# Changes to a nanobody against a bacterial HIT domain protein

The starting design was a 125-residue nanobody modelled against a bacterial HIT domain-containing protein, where it lay across a strand and the neighbouring helices. All structures and binding outcomes here were computed, and none was measured.

Target sequence: MDESQRLAGFRAKFRVDELLVAKTPAWSWSVRPAQATLGCGVLSLNRHAAQFSEVTAAEMADLSGLLGKLERAVQSAFGYDRINYLMLMMVDHQVHFHVIPRYAASRQFAGLEWVDPGWPAFPALTEQQHDRRTDVLALIHQELQAACTD

Starting design: QVQLVESGGGSVQAGGSLRLSCAASGSTSSLRRMGWFRQAPGKEREGVAALDSEYGYTYYADSVKGRFTVSLDNAKNTVYLQMNSLKPEDTALYYCAARVVFITREERLGGARYWGQGTQVTVSA

The two are predicted to dock like this:
Amino acid sequence: MDESQRLAGFRAKFRVDELLVAKTPAWSWSVRPAQATLGCGVLSLNRHAAQFSEVTAAEMADLSGLLGKLERAVQSAFGYDRINYLMLMMVDHQVHFHVIPRYAASRQFAGLEWVDPGWPAFPALTEQQHDRRTDVLALIHQELQAACTD
Amino acid sequence: QVQLVESGGGSVQAGGSLRLSCAASGSTSSLRRMGWFRQAPGKEREGVAALDSEYGYTYYADSVKGRFTVSLDNAKNTVYLQMNSLKPEDTALYYCAARVVFITREERLGGARYWGQGTQVTVSA
């Protein structure tokens, strides 16, 4: 089945289950494997859909609640100045947003300095900060999970 | 389930010393990036000192450098603020905090996930 395989391929590529921070019946919020800025995430629909217009009213209502949780958690964890949501789907034809926290000044986290190289312009979505630190995704994941426990 | 309890506040004359303590209870997350903020009357809460003991990073506000020292006793889950050469402008409500956000280059703290109730420090001329 093309649809089942596309969804499974998307979830494997973005490691959605491994990096999951929070899930609703309709949406998953997971840590983005490539950290363009500190705390980058992926918001993805739990069923296959290739176009944003396919999302139902109930699924959008579900997203609204998750966005509140996401924004509070990322703010508590990393203190972003702005947050960007990008639905591009140029390669991965599955409804998802790249979630990109934005920073006017650098942050210190996990012994590393994190910058926003695109501030205040468009996010530098292709950047991967500190990809040589193999433990950093786990530390970001743990920080966001802890921020959600309230 | 995370609680931070400050103690050691009080009144002292300028030039004196106080040592604040903050006992942490709850998850191990209460030990990460611990520090102190303060809020003087009519002013916004500001970061005073904090440490990330796992990575050896410390922060001190310029106004307290050389006078205040933050430290951690891992065995007791307790963070301390040693305040020497106190000045009237150090008068404030002092808050213990955990999971503090470090903002480098601007050299300040951006907030924290967990907070204590605060302990008053009053420094008279």
């Amino acid at each position: 089945m093309d649809e089942s395989q596309r969804l499974a391929g998307f979830r494997a590529k973005f490691r959605v289950d491994e990096l999951l921070v929070a899930k609703t019946p309709a949406w998953s919020w997971s840590v983005r494997p490539a950290q363009a800025t500190l705390g980058c995430g992926v918001l993805s629909l739990n069923r296959h859909a290739a176009q944003f217009s396919e999302v139902t009213a109930a699924e959008m209502a579900d997203l609204s609640g998750l966005l509140g949780k996401l924004e509070r958690a990322v703010q508590s964890a990393f203190g972003y100045d702005r947050i960007n949501y990008l639905m591009l789907m140029m390669v991965d034809h599955q409804v998802h947003f790249h979630v990109i926290p934005r920073y006017a000044a650098s942050r210190q986290f996990a012994g590393l300095e994190w910058v926003d190289p695109g501030w205040p312009a468009f996010p530098a979505l292709t950047e991967q900060q500190h990809d040589r630190r193999t433990d950093v995704l786990a530390l970001i994941h743990q920080e966001l999970q802890a921020a959600c426990t309230d | 389930q995370v609680q931070l309890v400050e103690s050691g506040g009080g009144s002292v004359q300028a030039g004196g010393s106080l040592r604040l303590s903050c006992a942490a209870s709850g998850s191990t997350s209460s030990l990460r990036r611990m520090g102190w903020f303060r809020q003087a009357p009519g002013k916004e809460r500001e970061g005073v000192a904090a440490l990330d003991s796992e990575y050896g990073y410390t922060y001190y506000a310029d106004s307290v450098k050389g006078r205040f020292t933050v430290s951690l006793d891992n065995a007791k889950n307790t963070v301390y603020l040693q305040m020497n050469s106190l000045k009237p402008e150090d008068t404030a409500l002092y808050y213990c905090a955990a999971r503090v956000v470090f903002i480098t280059r601007e050299e300040r703290l951006g907030g924290a996930r967990y907070w204590g109730q605060g302990t008053q420090v009053t420094v008279s001329a």

Numbering is sequential along each chain, and residues belong to the binder unless marked as the target's.

CDR3 ran alongside target A105 to Q108, with F102 and T104 making backbone hydrogen bonds. R33 and R99 formed salt bridges with target E143 on a helix, and R113 reached that helix's end. In CDR2, Y55 and Y57 rested on the target strand and the loop after it. Each design was made from the parent sequence, meaning the best one so far.

## Design 1: Y57W and V101G

Y57 had rested against target Q108, and V101 in CDR3 against target F78. In the prediction, the two changes appeared to impair binding severely, and the parent sequence was kept.

No reliable pose emerged. Glycine probably removed hydrophobic contact and loosened the loop, though the bulkier tryptophan may also have contributed.

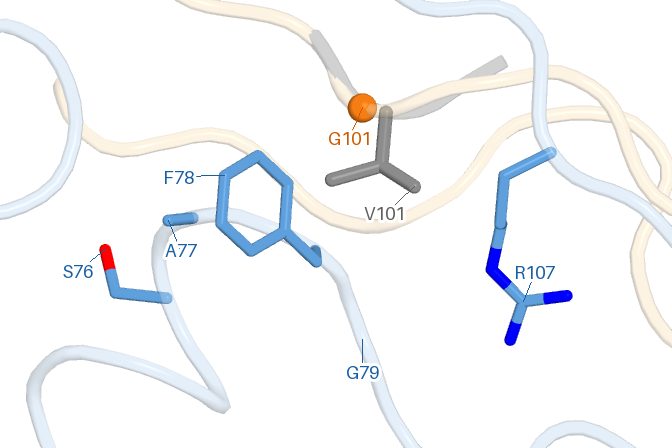
V101G overlaid on the parent pose, with the old side chain gray, the new residue orange and target residues, including F78 and R107, blue. The close-ups each come from a single predicted structure, whose polar contacts are dashed; the text goes by what most predictions agree on, which may be fewer bonds.

## Design 2: R105N

R105 in CDR3 had only grazed target S106 and E113. In this model, R105N appeared to leave the binder about as good at binding as before, and it was not carried forward.

N105 packed against target A105 and S106 and hydrogen-bonded with the latter. These added contacts brought no evident benefit.

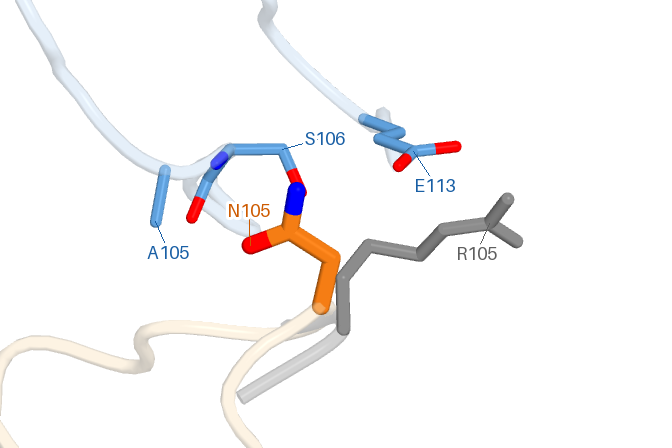
R105N beside target A105, S106 and E113.

## Design 3: R99M and I103N

In CDR3, R99 had paired with target E143, and I103 had leaned on target R107. Compared with the parent sequence, this design showed a large loss of predicted affinity and was dropped.

Its placement was uncertain. Methionine cannot form a salt bridge, and asparagine is a poor match for an arginine's hydrocarbon stem, so either change could have been responsible.

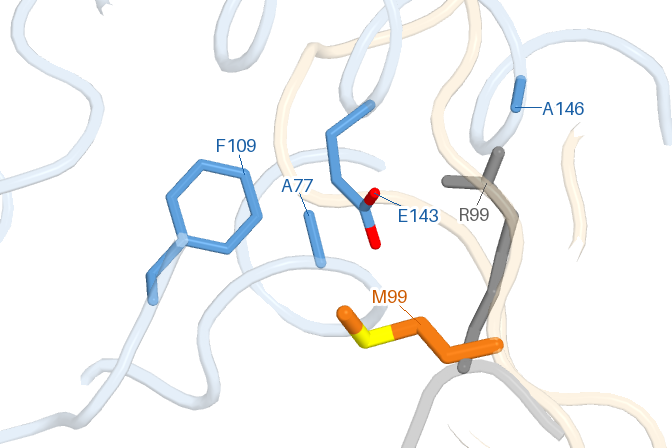
R99M overlaid on the parent pose, near target F109, E143 and A146.

## Design 4: T104Y

T104 had hydrogen-bonded to target S106 through both backbone and side chain, and touched target Q108. Built into the parent sequence, T104Y greatly loosened modelled binding and was discarded.

The new contacts could not be assigned. An aromatic ring probably could not fit where the small threonine had offered a hydroxyl close to the backbone.

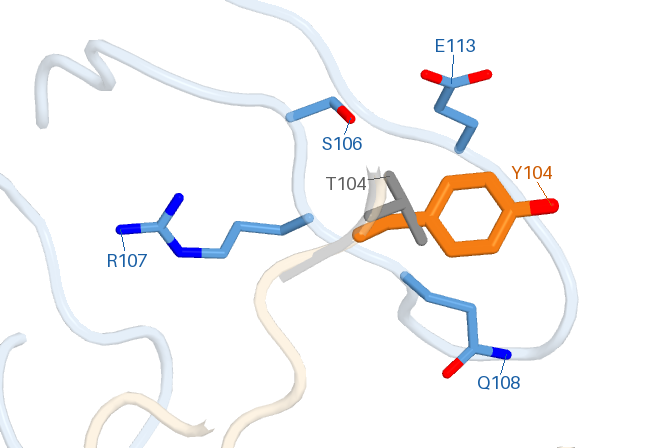
T104Y beside target S106, R107 and Q108.

## Design 5: R33P

R33 in CDR1 had lain against target F109 while pairing with target E143. The R33P design's predicted grip was far looser than before, so arginine stayed.

The model found no dependable arrangement. Proline lacks arginine's charge and reach, and may also have distorted the backbone.

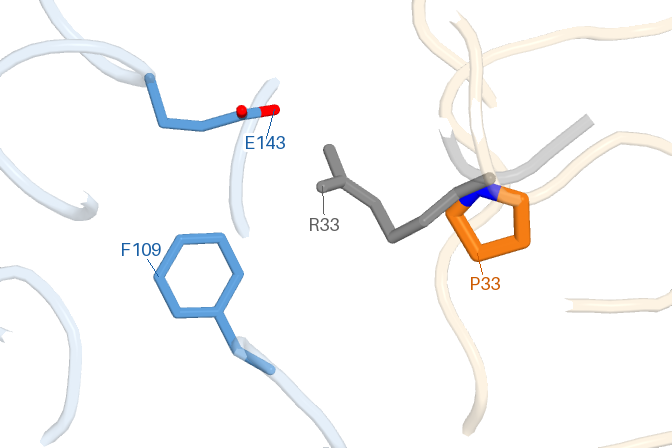
R33P with target F109 and E143.

## Design 6: R33D and F102L

R33 had contacted target F109 and E143, while F102 had packed on target Q108 and bonded to its backbone. Set against the parent sequence, this design's computed binding was far inferior, and it was dropped.

No trustworthy pose was available. Aspartate would be expected to repel target E143, but its effect could not be separated from the loss of the F102 ring.

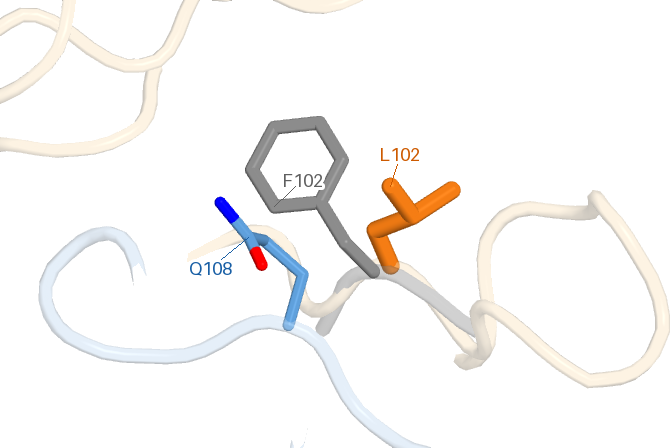
F102L overlaid on the parent pose, beside target Q108.

## Design 7: R113G

R113 in CDR3 had packed against target A147 and D150, hydrogen-bonding to the former's backbone and forming a salt bridge with the latter. R113G appeared to impair predicted binding and was not kept.

The binder could not be placed with confidence. Removing the side chain presumably released its hold on the end of the target helix.

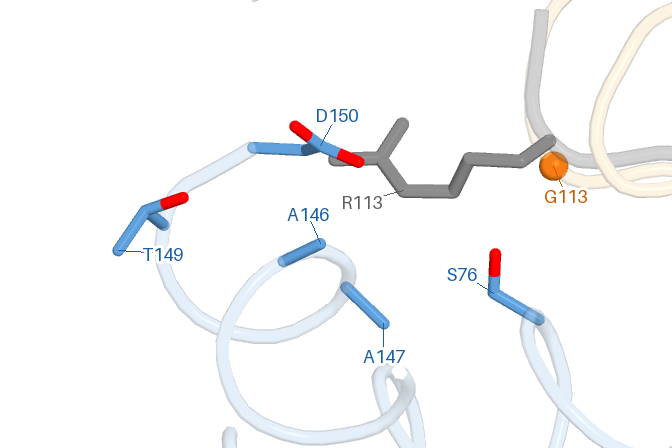
R113G near target A146, A147, T149 and D150.

## Design 8: R113L

Leucine replaced the same arginine, which had held target A147 and D150. In this model, R113L appeared to leave the binder much worse at binding, and the parent sequence stood.

The pose was again unresolved. Together with glycine, this suggested that the site needed arginine's charge or hydrogen bonding, which hydrophobic bulk could not supply.

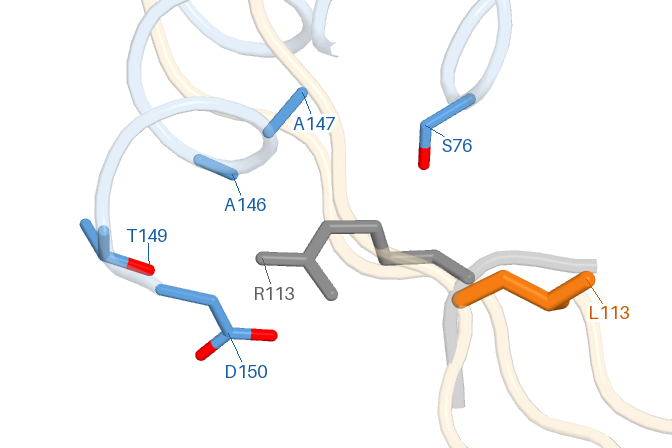
R113L overlaid on the parent pose, near target A147 and D150.

## Design 9: Y57F and I103F

Y57 had touched target Q108, and I103 target R107. Relative to the parent sequence, the binder with both phenylalanines showed a steep fall in computed affinity and was set aside.

No clear binding mode was found. A ring at 103 may have crowded the paired backbones, or the Y57 hydroxyl may have mattered.

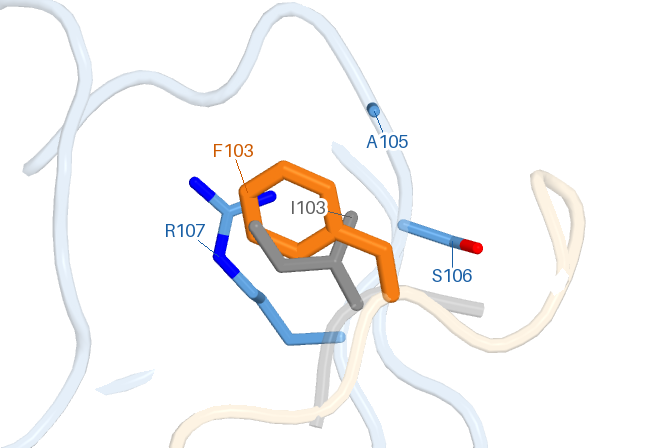
I103F beside target A105, S106 and R107.

## Design 10: S29L and Y55F

S29 in CDR1 had made no lasting target contact, and Y55 had covered target A110 and G111. Introduced into the parent sequence, the changes tightened predicted binding, and both were carried forward.

L29 packed against target Q142 and A146, while F55 kept the loop contacts and added target L139. R32 also gained a hydrogen bond to target Q142, and R99 one to the backbone of target E143. The two more hydrophobic side chains may together have seated the binder better on the helix.

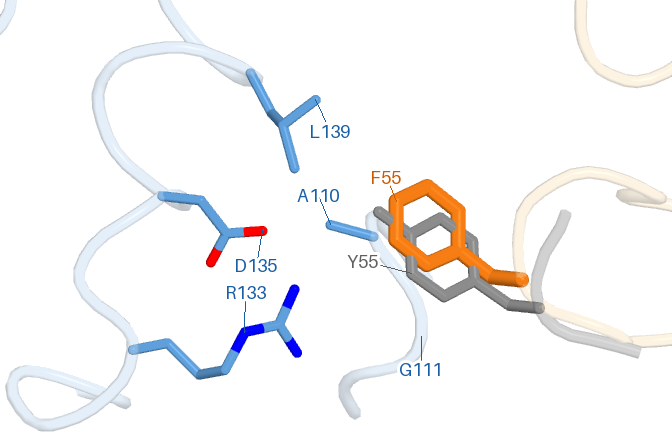
Y55F among target A110, G111 and L139.

## Design 11: R105S and G111P

In the new parent sequence, R105 had formed a salt bridge with target E113, while the binder's own G111, in CDR3, had no stable contact. This design's modelled grip was tighter than before, and it became the parent sequence.

S105 hydrogen-bonded with the backbone and side chain of target S106, and P111 brushed target Q75 and G79. Serine may have fitted the strand better, or proline may have stiffened CDR3. Hydrogen bonds alone seemed an incomplete explanation, since N105 had also made them.

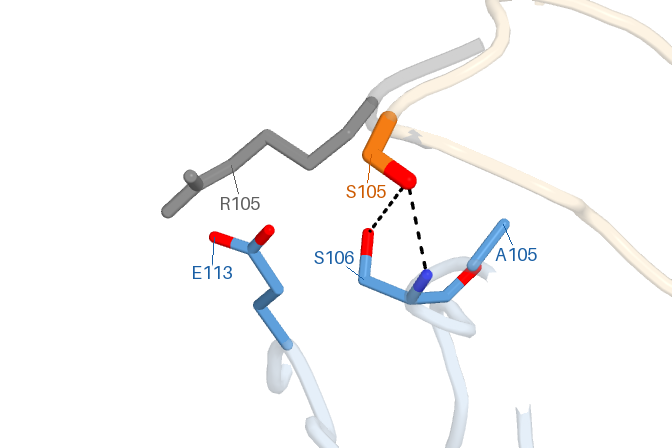
R105S with target A105, S106 and E113.

## Design 12: F55W and Y114D

F55 had sat on target A110 and G111, and Y114 in CDR3 had just reached target D150. Against the parent sequence, predicted binding was inferior, and neither change was kept.

W55 contacted target A110, G111, R133 and L139, while D114 made no consistent contact. R99 gained a salt bridge to target D150 but lost its bonds to target E143, and L29 left target A146. The larger ring or the new charge may have disturbed the fit along the helix.

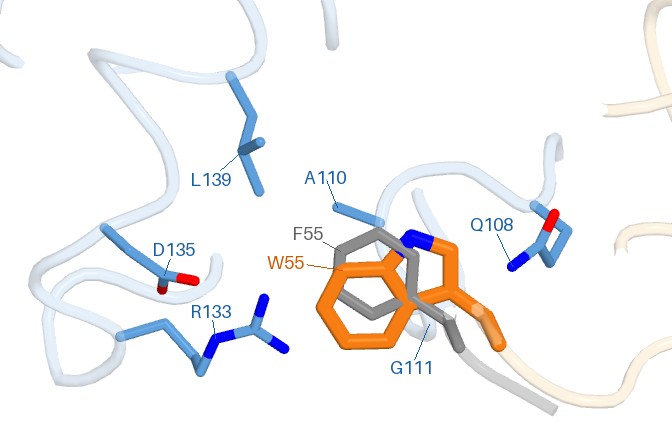
F55W among target A110, G111, R133 and L139.

## Design 13: I103Q and T104H

I103 had packed against target R107, and T104 had engaged target S106 and Q108. The pair appeared to impair computed binding greatly and was discarded.

The complex was too uncertain to read. Both old residues were beta-branched, a shape that favors extended backbone, so replacing them may have weakened the pairing with the target strand.

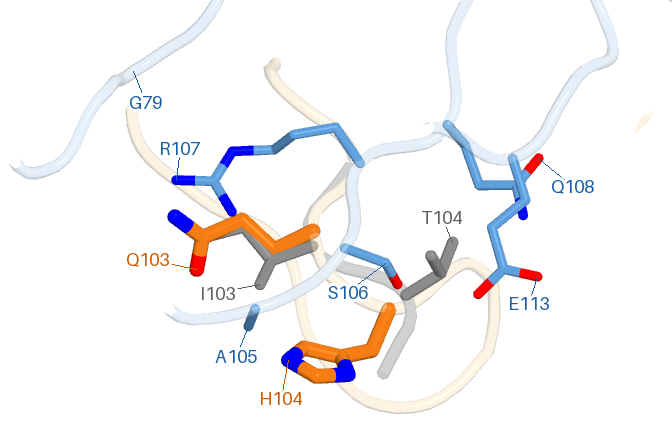
I103Q and T104H along target S106, R107 and Q108.

## Design 14: R32H and R33K

In CDR1, R32 had hydrogen-bonded to target Q142, and R33 had engaged target F109 and E143. In this model, the changes appeared to leave the binder far worse at binding, so both arginines stayed.

H32 had no persistent contact, and K33 kept the salt bridge but lost target F109. S105 gained packing on target S106. Charge alone was apparently insufficient here, although the loss could not be assigned to one position.

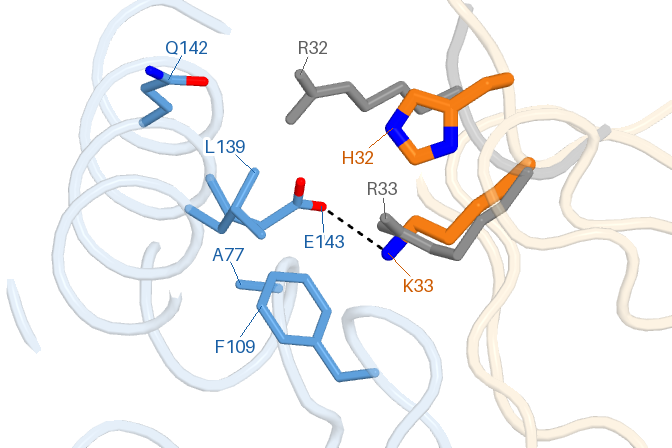
R32H and R33K near target F109, Q142 and E143.

## Design 15: S105G

S105 had hydrogen-bonded to target S106 through its backbone and hydroxyl. Compared with the parent sequence, the binder carrying S105G showed a gain in predicted affinity, and the change was carried forward.

G105 bonded backbone to backbone with target S106 and still bonded to its side chain. T104 gained a hydrogen bond to that residue's backbone. Glycine's flexibility probably let the chains align more closely.

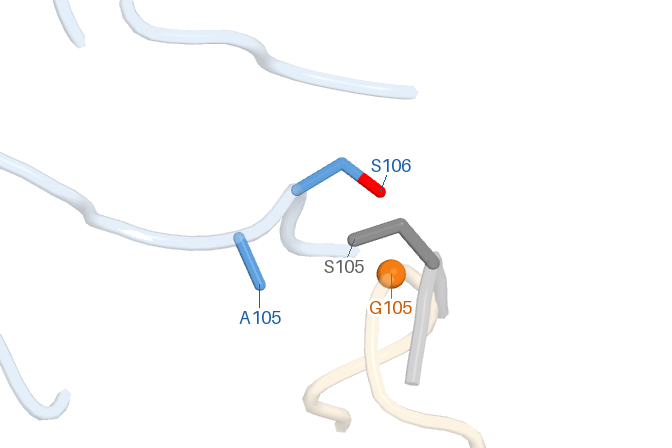
S105G beside target A105 and S106.

## Design 16: D52I and Y57D

In CDR2, D52 had lightly touched target A110, and Y57 had packed against target Q108. Placed in the parent sequence, the changes sharply loosened modelled binding and were dropped.

No convincing pose resulted. Aspartate probably could not replace the tyrosine's broad surface, and isoleucine may have altered the loop's shape.

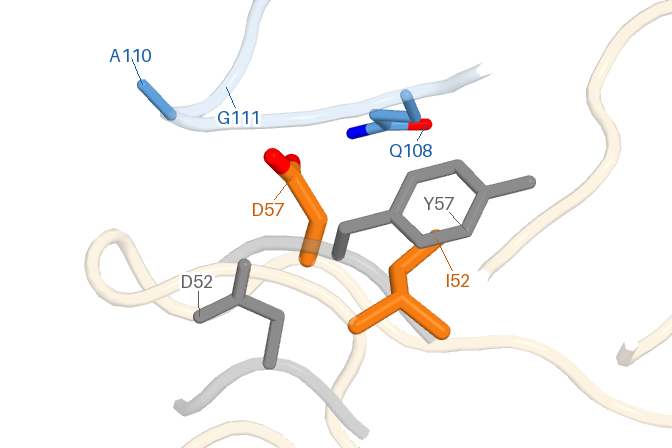
D52I and Y57D near target Q108, A110 and G111.

## Design 17: R99F and I103L

R99 had held both the side chain and backbone of target E143, and I103 had rested on target R107. The design's predicted grip was much looser than before, leaving the parent sequence in place.

Its contacts could not be established. Phenylalanine's inability to make arginine's polar bonds was a plausible cause, but leucine was never tested alone.

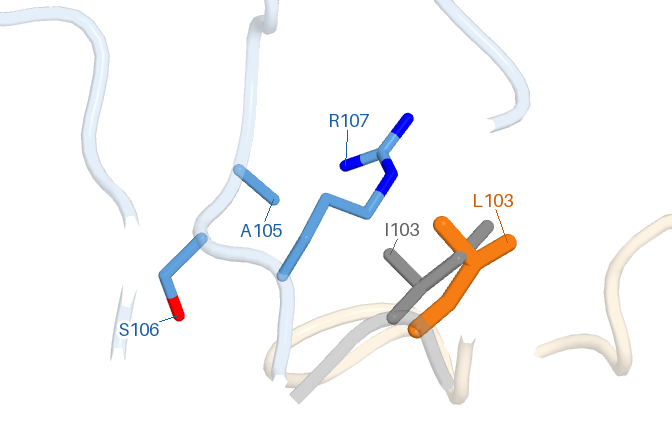
I103L beside target A105, S106 and R107.

## Design 18: L29R and F55Y

L29 had packed on target A146, and F55 on target A110, G111 and L139. Set beside the parent sequence, this design was inferior in computed binding and was not adopted.

R29 only skimmed target Q142, and Y55 lost target L139. The hydrogen bonds from R32 to target Q142 and from R99 to the target E143 backbone also disappeared. This mirrored design 10, supporting a joint role for these positions without separating them.

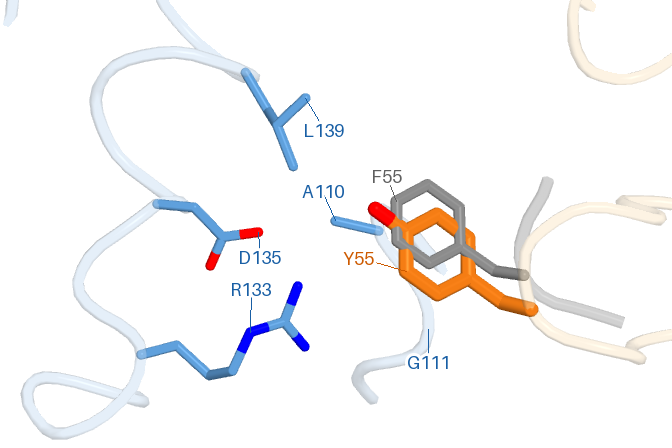
F55Y among target A110, G111 and L139.

## The final design

Design 15 was the best overall, carrying S29L, Y55F, R105G and G111P relative to the start. Its predicted binding was far better than the starting design's, with moderate confidence in the modelled interface.

Final sequence: QVQLVESGGGSVQAGGSLRLSCAASGSTLSLRRMGWFRQAPGKEREGVAALDSEFGYTYYADSVKGRFTVSLDNAKNTVYLQMNSLKPEDTALYYCAARVVFITGEERLGPARYWGQGTQVTVSA

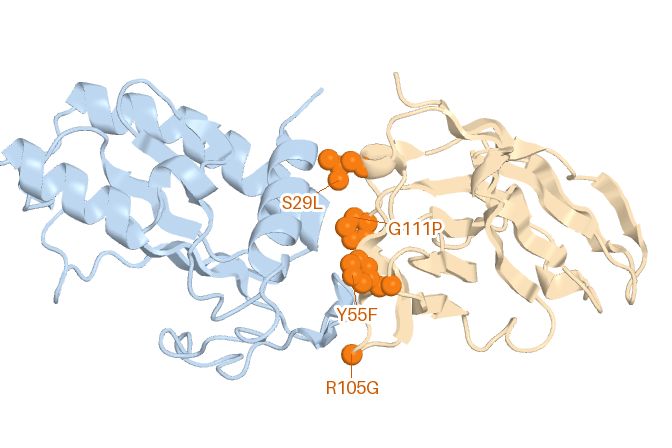
The final complex, with the target pale blue, the binder pale orange and side chains that differ from the start as orange spheres.

## What this target wants from a binder

The predictions favored a CDR3 that paired its backbone with target S106 and Q108, with a compact, hydrogen-bonding T104 and a flexible G105. V101, F102, I103 and Y57 supplied the surrounding packing. Every design that replaced one of these four fared much worse, though always with a second change present.

Along the target helix, the predictions favored arginines: R33 and R99 at target E143, R32 at target Q142, and R113, which in the final design bonded to the backbone of target A146, A147 and T149. They also favored the hydrophobic pair L29 and F55, against target A146 and L139. P111 was compatible, but its own contribution was untested.

The predictions argued against rings at 104, replacement of those arginines, and a more polar pair at 29 and 55. Extra contacts did not by themselves improve predicted binding, and every design that gained kept both the strand pairing and the salt bridges to target E143.